# Mutations in a minibinder against a MaoC dehydratase

A phenylalanine on a loop just beyond a helix marked one end of the site, which also included a strand and a loop bearing arginine and histidine. The target was the N-terminal half of a MaoC dehydratase from Micromonospora. All structures and binding outcomes described here came from computation, not experiment.

Target sequence: MNGQPHHLQEPFEVSREAIRDFARAVFADDPVHVDVAAAQSAGHRDLVAPATFASALALRFSQPVRRDPGLGLDLTRMVHGGQTSVLHGSLCAGDRLAAETRIVELRAAGRHVRIQTVTAMRALNGPFEATITHTCLILNAAGDLT

Starting binder sequence: MRDEREITIRLIPESFERDPDDDDDEEEIYRYLLRRYVKAIAAIRSTTNLEEREEYQAKIVLIGEFKAKNPDFFADV

A model of the two together, with the target as the first chain:
Amino acid sequence: MNGQPHHLQEPFEVSREAIRDFARAVFADDPVHVDVAAAQSAGHRDLVAPATFASALALRFSQPVRRDPGLGLDLTRMVHGGQTSVLHGSLCAGDRLAAETRIVELRAAGRHVRIQTVTAMRALNGPFEATITHTCLILNAAGDLT
Amino acid sequence: MRDEREITIRLIPESFERDPDDDDDEEEIYRYLLRRYVKAIAAIRSTTNLEEREEYQAKIVLIGEFKAKNPDFFADV
Repeated sequence: MNGQPHHLQEPFEVSREAIRDFARAVFADDPVHVDVAAAQSAGHRDLVAPATFASALALRFSQPVRRDPGLGLDLTRMVHGGQTSVLHGSLCAGDRLAAETRIVELRAAGRHVRIQTVTAMRALNGPFEATITHTCLILNAAGDLT
Repeated sequence: MRDEREITIRLIPESFERDPDDDDDEEEIYRYLLRRYVKAIAAIRSTTNLEEREEYQAKIVLIGEFKAKNPDFFADV
């Protein structure tokens, strides 16, 4: 069904360790990302996720939409083309996220398939909101479109 | 609102969406992504501008998923 969003079955709970691991992986070295006392001294409820944590969450939350068997696409040949993230507020450890993802573009691009998704996420217990538009290509898949 | 932030990146140039008669496109795209990942890792350690750091972080996130799916290709990184 074109345009039907995919919602998370349960809220996603953001943990301290997820934030710490991400911050280290992307070299976000502000103490508010890894040291609870530093984050609280700076006025936050708990560890603050780097802004780009939303990019990683959008990748996770959008996978079921791309993996829909009805699309018939070989995701082993997928590459990421780019993204635009619009963010409001700060995401902290202990936030519980609701999210929905929908396909806004699915077409041939030369011999490839171009997929664009929009993921909207929001904290149920805090001010954080984000909308992430993500574009990917499935290489050499244009002949496989159903 | 003044609290709104926007981060936009492009990883694949439009030229990689070329005519399907070029079989080298897939491997060329893979090598291009490898080069960008290495550059982003190197650049993020020396960049003090916060917006530039966030752009490099987003590139690391997106290419990192590709790296995880292609461990042999990224074995030296």

The 77-residue binder paired its strand with target residues Gly81 to Leu87, ran a long loop past target Arg111, and set two helices against the surface around target Phe27, Val79 and His80. Each mutant was compared with the baseline, the best design up to that point.

## Ile9 to Thr and Gln57 to Val

Binder Ile9, in the strand, paired its backbone with target Gln83. Gln57, in the second helix, touched target Val26 and hydrogen-bonded to Thr52. Calculations indicated that the two mutations disfavored complex formation, and they were dropped. Thr9 kept the pairing, while Val57 kept the packing without the hydrogen bond. That loss may have mattered, but the two effects could not be separated.

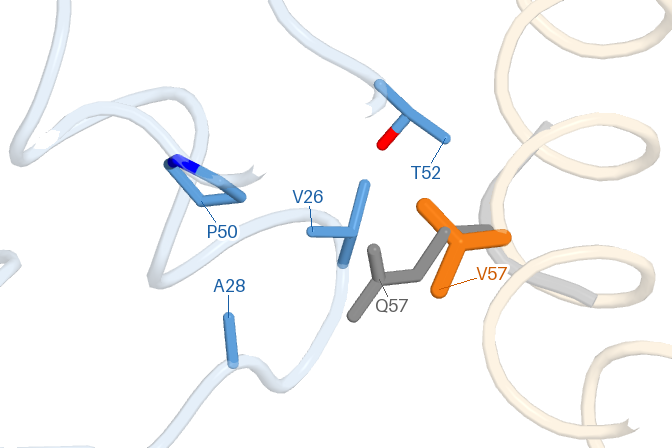
Gln57 to Val near target Val26 and Thr52, with the old side chain gray, the new one orange and target residues blue. These views use one predicted model apiece and draw its polar contacts as dashes; the discussion ignores those that don't recur across predictions.

## Arg5 to Met and Glu17 to Phe

Binder Arg5, in the strand, paired with target Leu87. Glu17, in the long loop, formed a salt bridge with target Arg114 and touched Leu137. Upon mutation, the complex was predicted to form about as readily, so the baseline stood. Met5 reached target Ala51, and Phe17 lay against Ala109 and Leu137. The added packing may have offset the lost salt bridge.

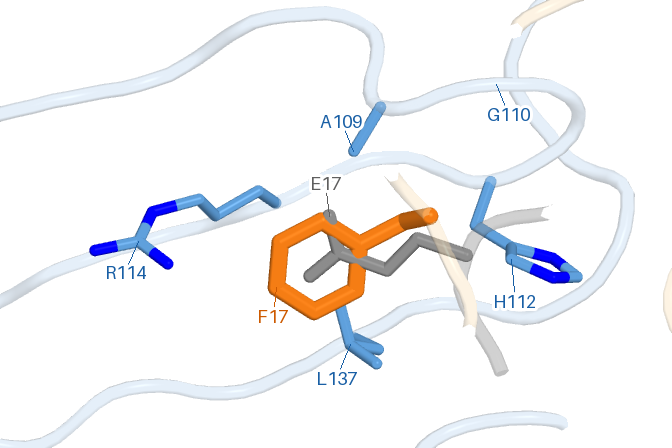
Glu17 to Phe near target Ala109, Arg114 and Leu137.

## Asp22 to Tyr and Phe66 to Tyr

Binder Asp22, in the long loop, made a backbone hydrogen bond to target Arg111, and Phe66, in the second helix, rested on target Val79. The mutant was predicted to bind about as tightly as the baseline and was not kept. Tyr22 made no lasting contact, while Tyr66 preserved the aromatic ring against Val79.

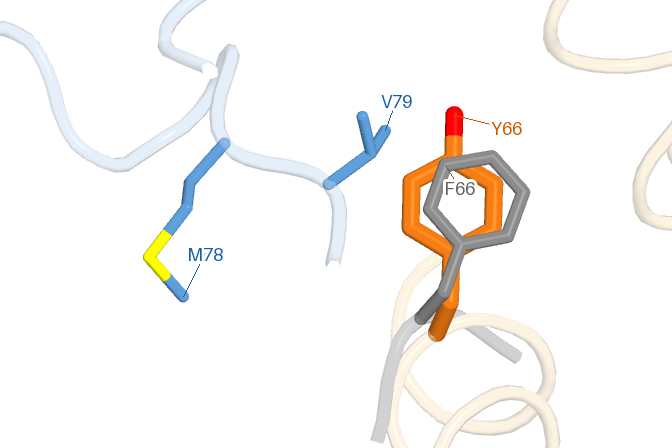
Phe66 to Tyr near target Met78 and Val79.

## Glu4 to Thr

Binder Glu4, just before the strand, touched target Val86 and hydrogen-bonded to His88. Calculations indicated that the mutation was roughly neutral toward complex formation, leaving the baseline unchanged. Thr4 lost Val86 but still bonded to His88, suggesting that a small polar side chain sufficed.

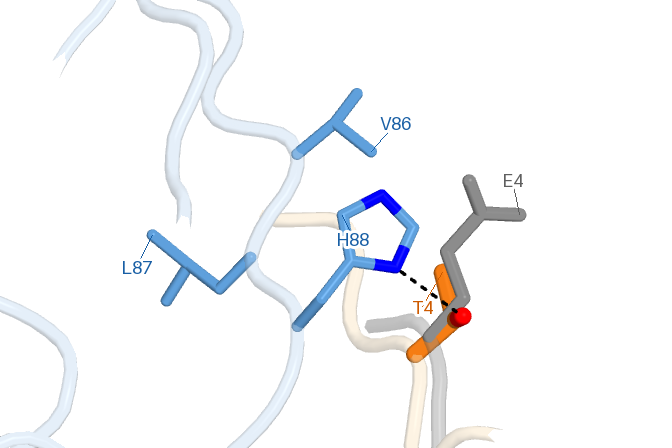
Glu4 to Thr near target Val86 and His88.

## Ile9 to Val

Binder Ile9 met the target through its backbone pairing with Gln83. Upon mutation to Val, the complex was predicted to form more readily, and this mutant became the baseline. The contacts were unchanged and did not explain the gain. Valine suits strands and, unlike the threonine tried earlier, is nonpolar, so it may have fitted the paired strands better.

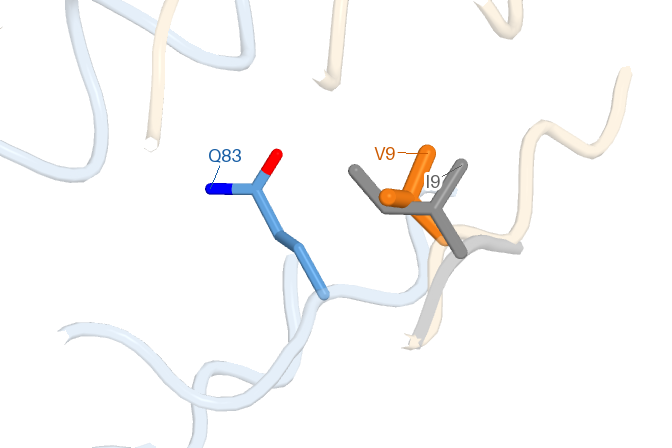
Ile9 to Val near target Gln83.

## Arg53 to Thr

Binder Arg53, in the second helix, hydrogen-bonded to the backbone of target Phe27 and formed a salt bridge with Asp29. The mutant's predicted affinity roughly matched that of the baseline, which was retained. Thr53 lost both interactions, while neighboring Glu54 gained contact with target Thr52. The arginine's bonds probably added little, as is common where water competes for charged groups.

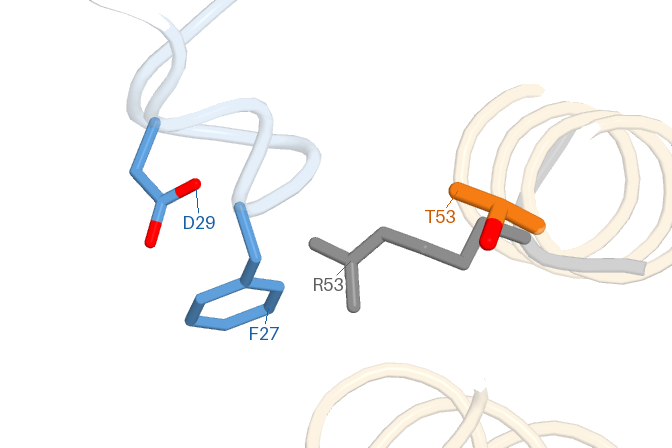
Arg53 to Thr near target Phe27 and Asp29.

## Leu11 to Lys

Binder Leu11, just past the strand, lay against target His80 and paired its backbone with Gly81. Calculations indicated that the mutation strongly disfavored complex formation, and it was rejected. The mutant could not be placed on the target with confidence, so its contacts were unknown. A charge here may have disturbed the end of the strand pairing or the binder's own packing.

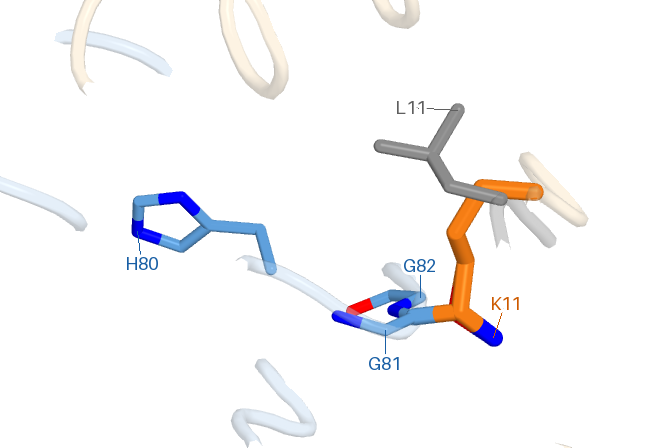
Leu11 to Lys near target His80, Gly81 and Gly82.

## Glu65 to Ile

Binder Glu65, in the second helix, packed against target His80 and hydrogen-bonded to both it and Gln63. Upon mutation, the complex was predicted to form less readily, and Glu65 was kept. Ile65 touched only target Leu59, and nearby binder residues Val61 and Leu62 each lost a contact. A nonpolar side chain apparently could not replace glutamate's reach to these polar partners.

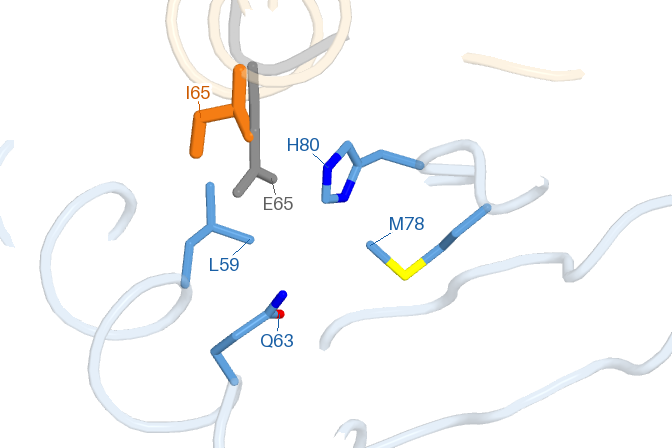
Glu65 to Ile near target Leu59, Gln63 and His80.

## Arg10 to Ile

Binder Arg10, in the strand, only grazed target Gly81 and Gly82. The mutant was predicted to bind more tightly than the baseline and replaced it. Ile10 made equally little contact, but binder Glu14 gained a salt bridge with target Arg114, and Glu17 reached Ala109. The benefit was probably indirect: a beta-branched residue may have steadied the strand, or removing a positive charge may have eased the approach to the target's arginines.

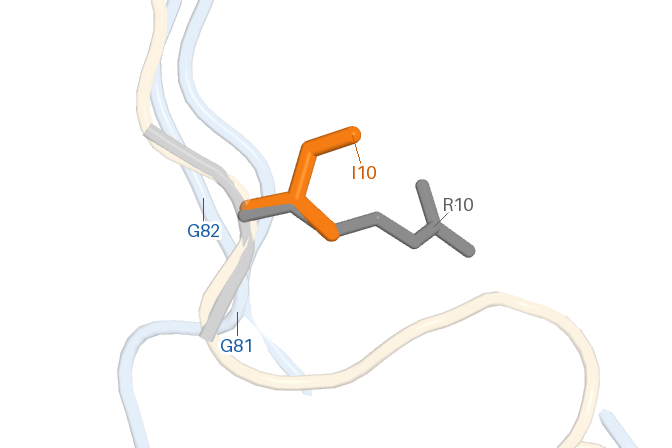
Arg10 to Ile near target Gly81 and Gly82.

## Glu17 to Ile

Binder Glu17 now formed salt bridges with target Arg107 and Arg114 and touched Ala109. Calculations indicated that the mutation favored complex formation, and it was carried forward. Ile17 gave up both bridges and packed against Ala109 and His112, while binder Pro20 and Asp24 engaged target Arg111. A compact nonpolar side chain may have seated the loop better. The bulkier Phe had brought no gain, although it was tested with another mutation on an earlier baseline.

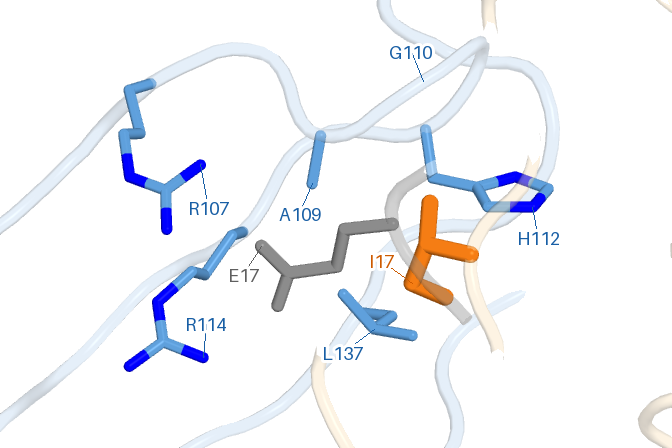
Glu17 to Ile near target Arg107, Ala109, His112 and Arg114.

## Ile12 to Val

Binder Ile12, early in the long loop, paired its backbone with target Gly81 and packed against Gly81 and Leu137. Upon mutation, the complex was predicted to form less readily, so Ile12 stayed. Val12 had the same partners, but binder Ile7, Asp24 and Ile29 lost contacts. The smaller side chain may have filled the space less well and loosened the surrounding interface.

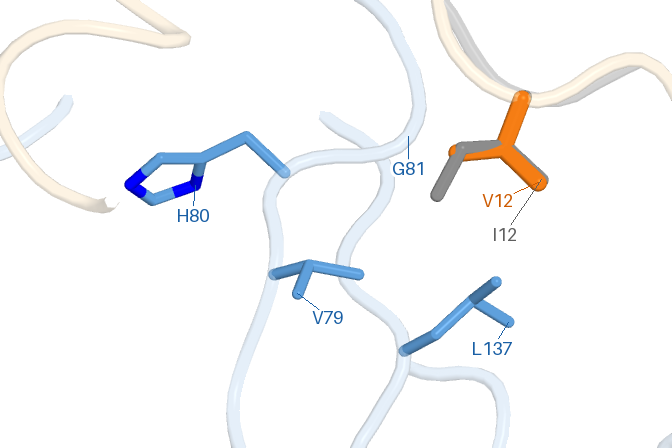
Ile12 to Val near target Gly81 and Leu137.

## Asp24 to Glu

Binder Asp24, late in the long loop, rested against target Arg111. The mutant was predicted to bind less tightly than the baseline and was discarded. Glu24 held no stable contact. Since the charge was unchanged, the extra length and flexibility were the likely cause.

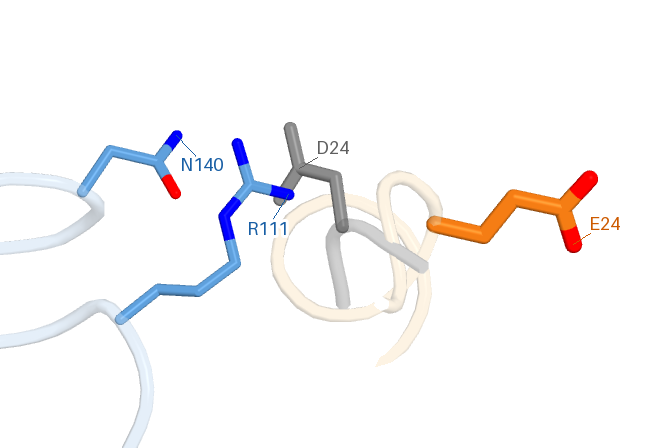
Asp24 to Glu near target Arg111 and Asn140.

## Pro20 to Arg

Binder Pro20, in the long loop, touched target Gly110 and made a backbone hydrogen bond to Arg111. Calculations indicated that the mutation disfavored complex formation, and it was not adopted. Arg20 lost both contacts, and binder Asp24 also left Arg111. A positive charge may have been poorly tolerated beside the target's arginine.

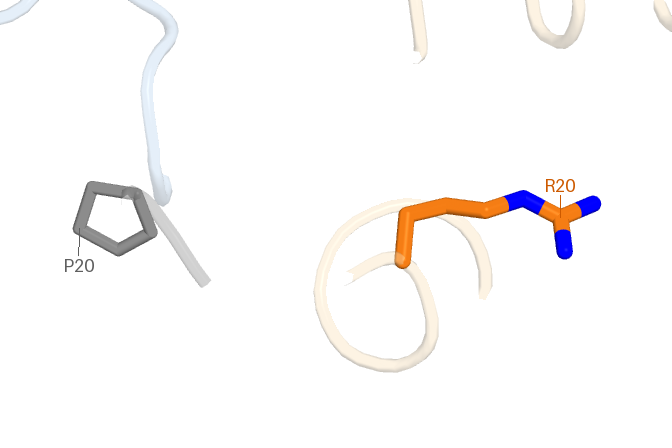
Pro20 to Arg, with the old binder overlaid on the new pose and no target residue near enough to draw.

## Pro20 to Ser

Binder Pro20, with its contacts to target Gly110 and Arg111, was next replaced by a small, uncharged residue. Upon this mutation, the complex was predicted to form less readily, and the baseline stood. Ser20 also had no lasting contact. Charge alone therefore could not account for both losses, which may instead have reflected separation from Gly110 and its loop.

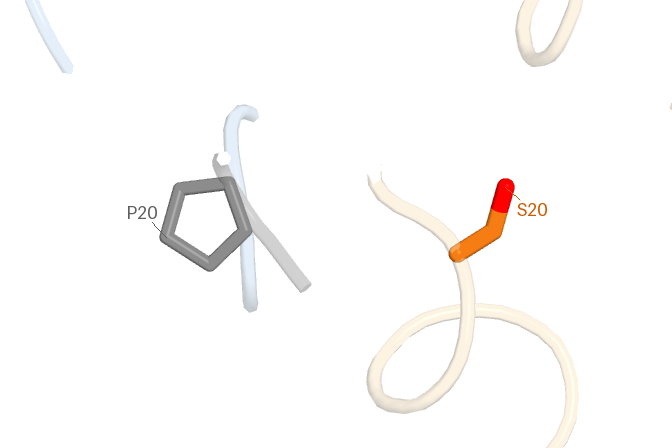
Pro20 to Ser, with the old binder overlaid on the new pose and no target residue near enough to draw.

## Arg2 to Gly and Glu65 to Asp

Binder Arg2, near the N-terminus, had no stable target contact. Glu65 touched target Leu59 and hydrogen-bonded to His80. The mutant was predicted to bind less tightly than the baseline, and neither mutation was kept. Gly2 brushed target Gly89, and Asp65 retained the glutamate's contacts, though binder Ile7 and Asp24 lost packing elsewhere. The contacts did not reveal which mutation was responsible.

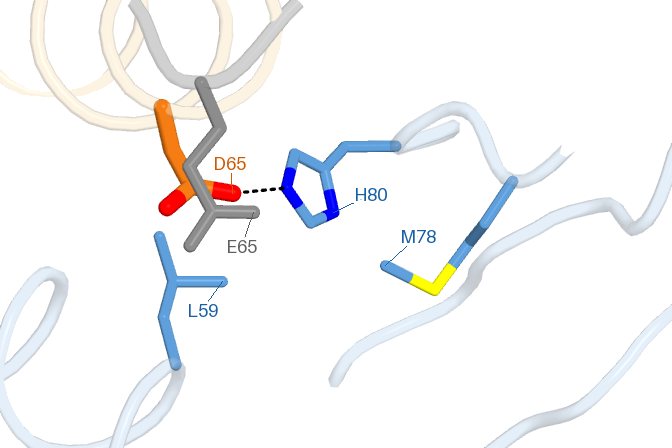
Glu65 to Asp near target Leu59 and His80.

## Arg5 to Ile and Ala58 to Val

Binder Arg5 paired its backbone with target Leu87, and Ala58, in the second helix, scarcely reached target Thr52 and Ser55. Calculations indicated that the two mutations favored complex formation, and both entered the baseline. Ile5 kept the pairing and added packing against Leu87, which Met5 had not done, while Val58 packed against Thr52. Either or both of these new contacts could have supplied the gain.

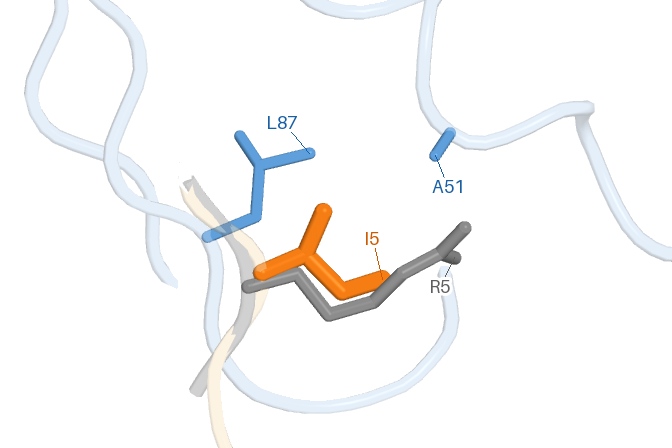
Arg5 to Ile near target Ala51 and Leu87.

## Tyr30 to Met

Binder Tyr30, in the first helix, lay against target Leu139. Upon mutation, the complex was predicted to form about as readily, and Tyr30 was retained. Met30 did not maintain the contact, suggesting that it contributed little.

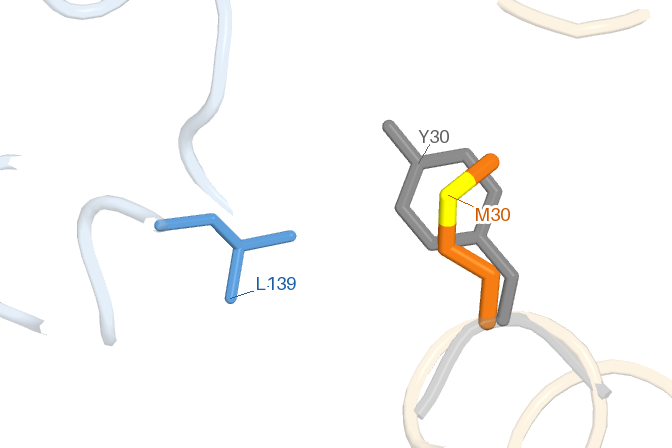
Tyr30 to Met near target Leu139.

## Asp22 to Pro

Binder Asp22 hydrogen-bonded to target Arg111 through its backbone. The mutant was predicted to bind about as tightly as the baseline and was set aside. Pro22 kept the bond, presumably through its carbonyl. Together with the earlier Tyr mutant, this suggested that the side chain mattered little.

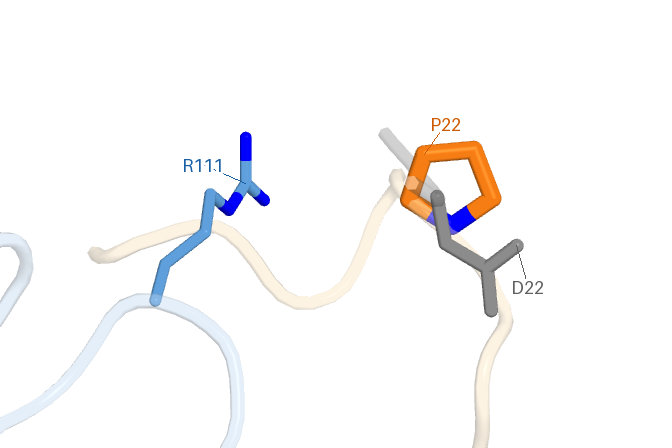
Asp22 to Pro near target Arg111.

## Pro20 to Glu

Binder Pro20 still touched target Gly110 and hydrogen-bonded to Arg111. Calculations indicated that the mutation was roughly neutral toward complex formation, so the baseline stood. Glu20 lost the hydrogen bond but, unlike Arg and Ser on the previous baseline, stayed against Gly110. Proline was thus not essential, and a negative charge near Arg111 may have helped hold the loop in place.

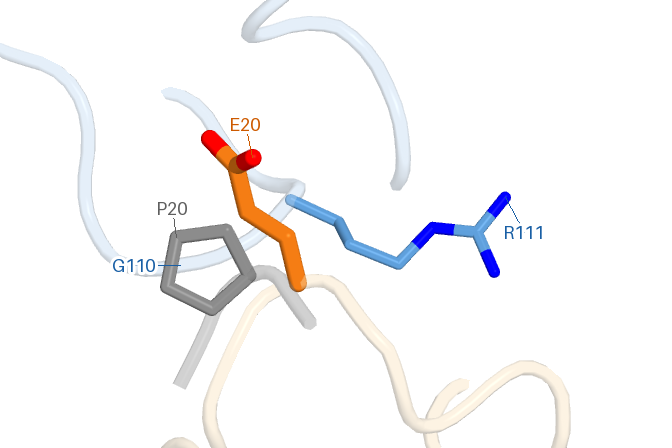
Pro20 to Glu near target Gly110 and Arg111.

## The final design

The best design carried Arg5 to Ile, Ile9 to Val, Arg10 to Ile, Glu17 to Ile and Ala58 to Val. It was predicted to bind far better than the starting design, with a confidently modelled interface.

Final binder sequence: MRDEIEITVILIPESFIRDPDDDDDEEEIYRYLLRRYVKAIAAIRSTTNLEEREEYQVKIVLIGEFKAKNPDFFADV

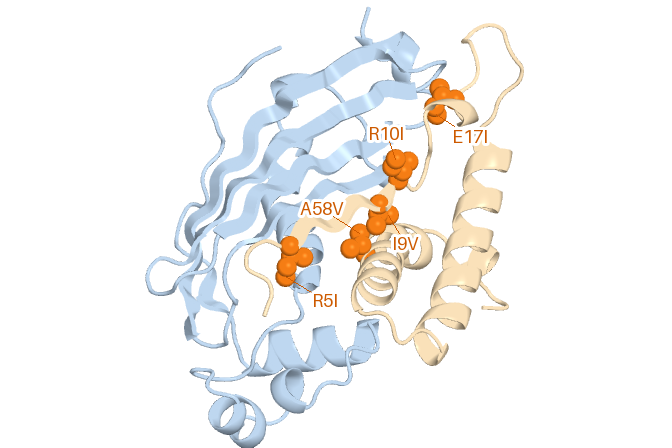
The final complex, with the target pale blue, the binder pale orange and side chains that differ from the start as orange spheres.

## What the target wants from a binder

The predictions favored a strand paired with target Gly81 to Leu87 and rich in nonpolar, beta-branched residues: Val at binder position 9, Ile at 10 and, as part of a double mutation with Val58, Ile at 5. Beyond the strand, they favored Leu11 beside target Gly81, Ile12 against Leu137 and Ile17 against Ala109, the last even at the cost of salt bridges. Near target Gly110 and Arg111, they favored Pro or Glu at binder position 20 and Asp at 24.

In the helices, the modelled interface placed binder Ile41, Ile44, Arg45 and Ile60 around target Phe27, and Leu33 and Phe66 on Val79, although of these only Phe66 was varied. Binder Glu65 supplied a preferred polar partner for target His80, and Gln57 one for Thr52, on weaker evidence. Binder positions 4, 22, 30 and 53 tolerated the changes tried.

The predictions argued most strongly against Lys at binder position 11. They also disfavored shortening Ile12, lengthening Asp24, placing Arg or Ser at 20, and replacing Glu65 with nonpolar Ile.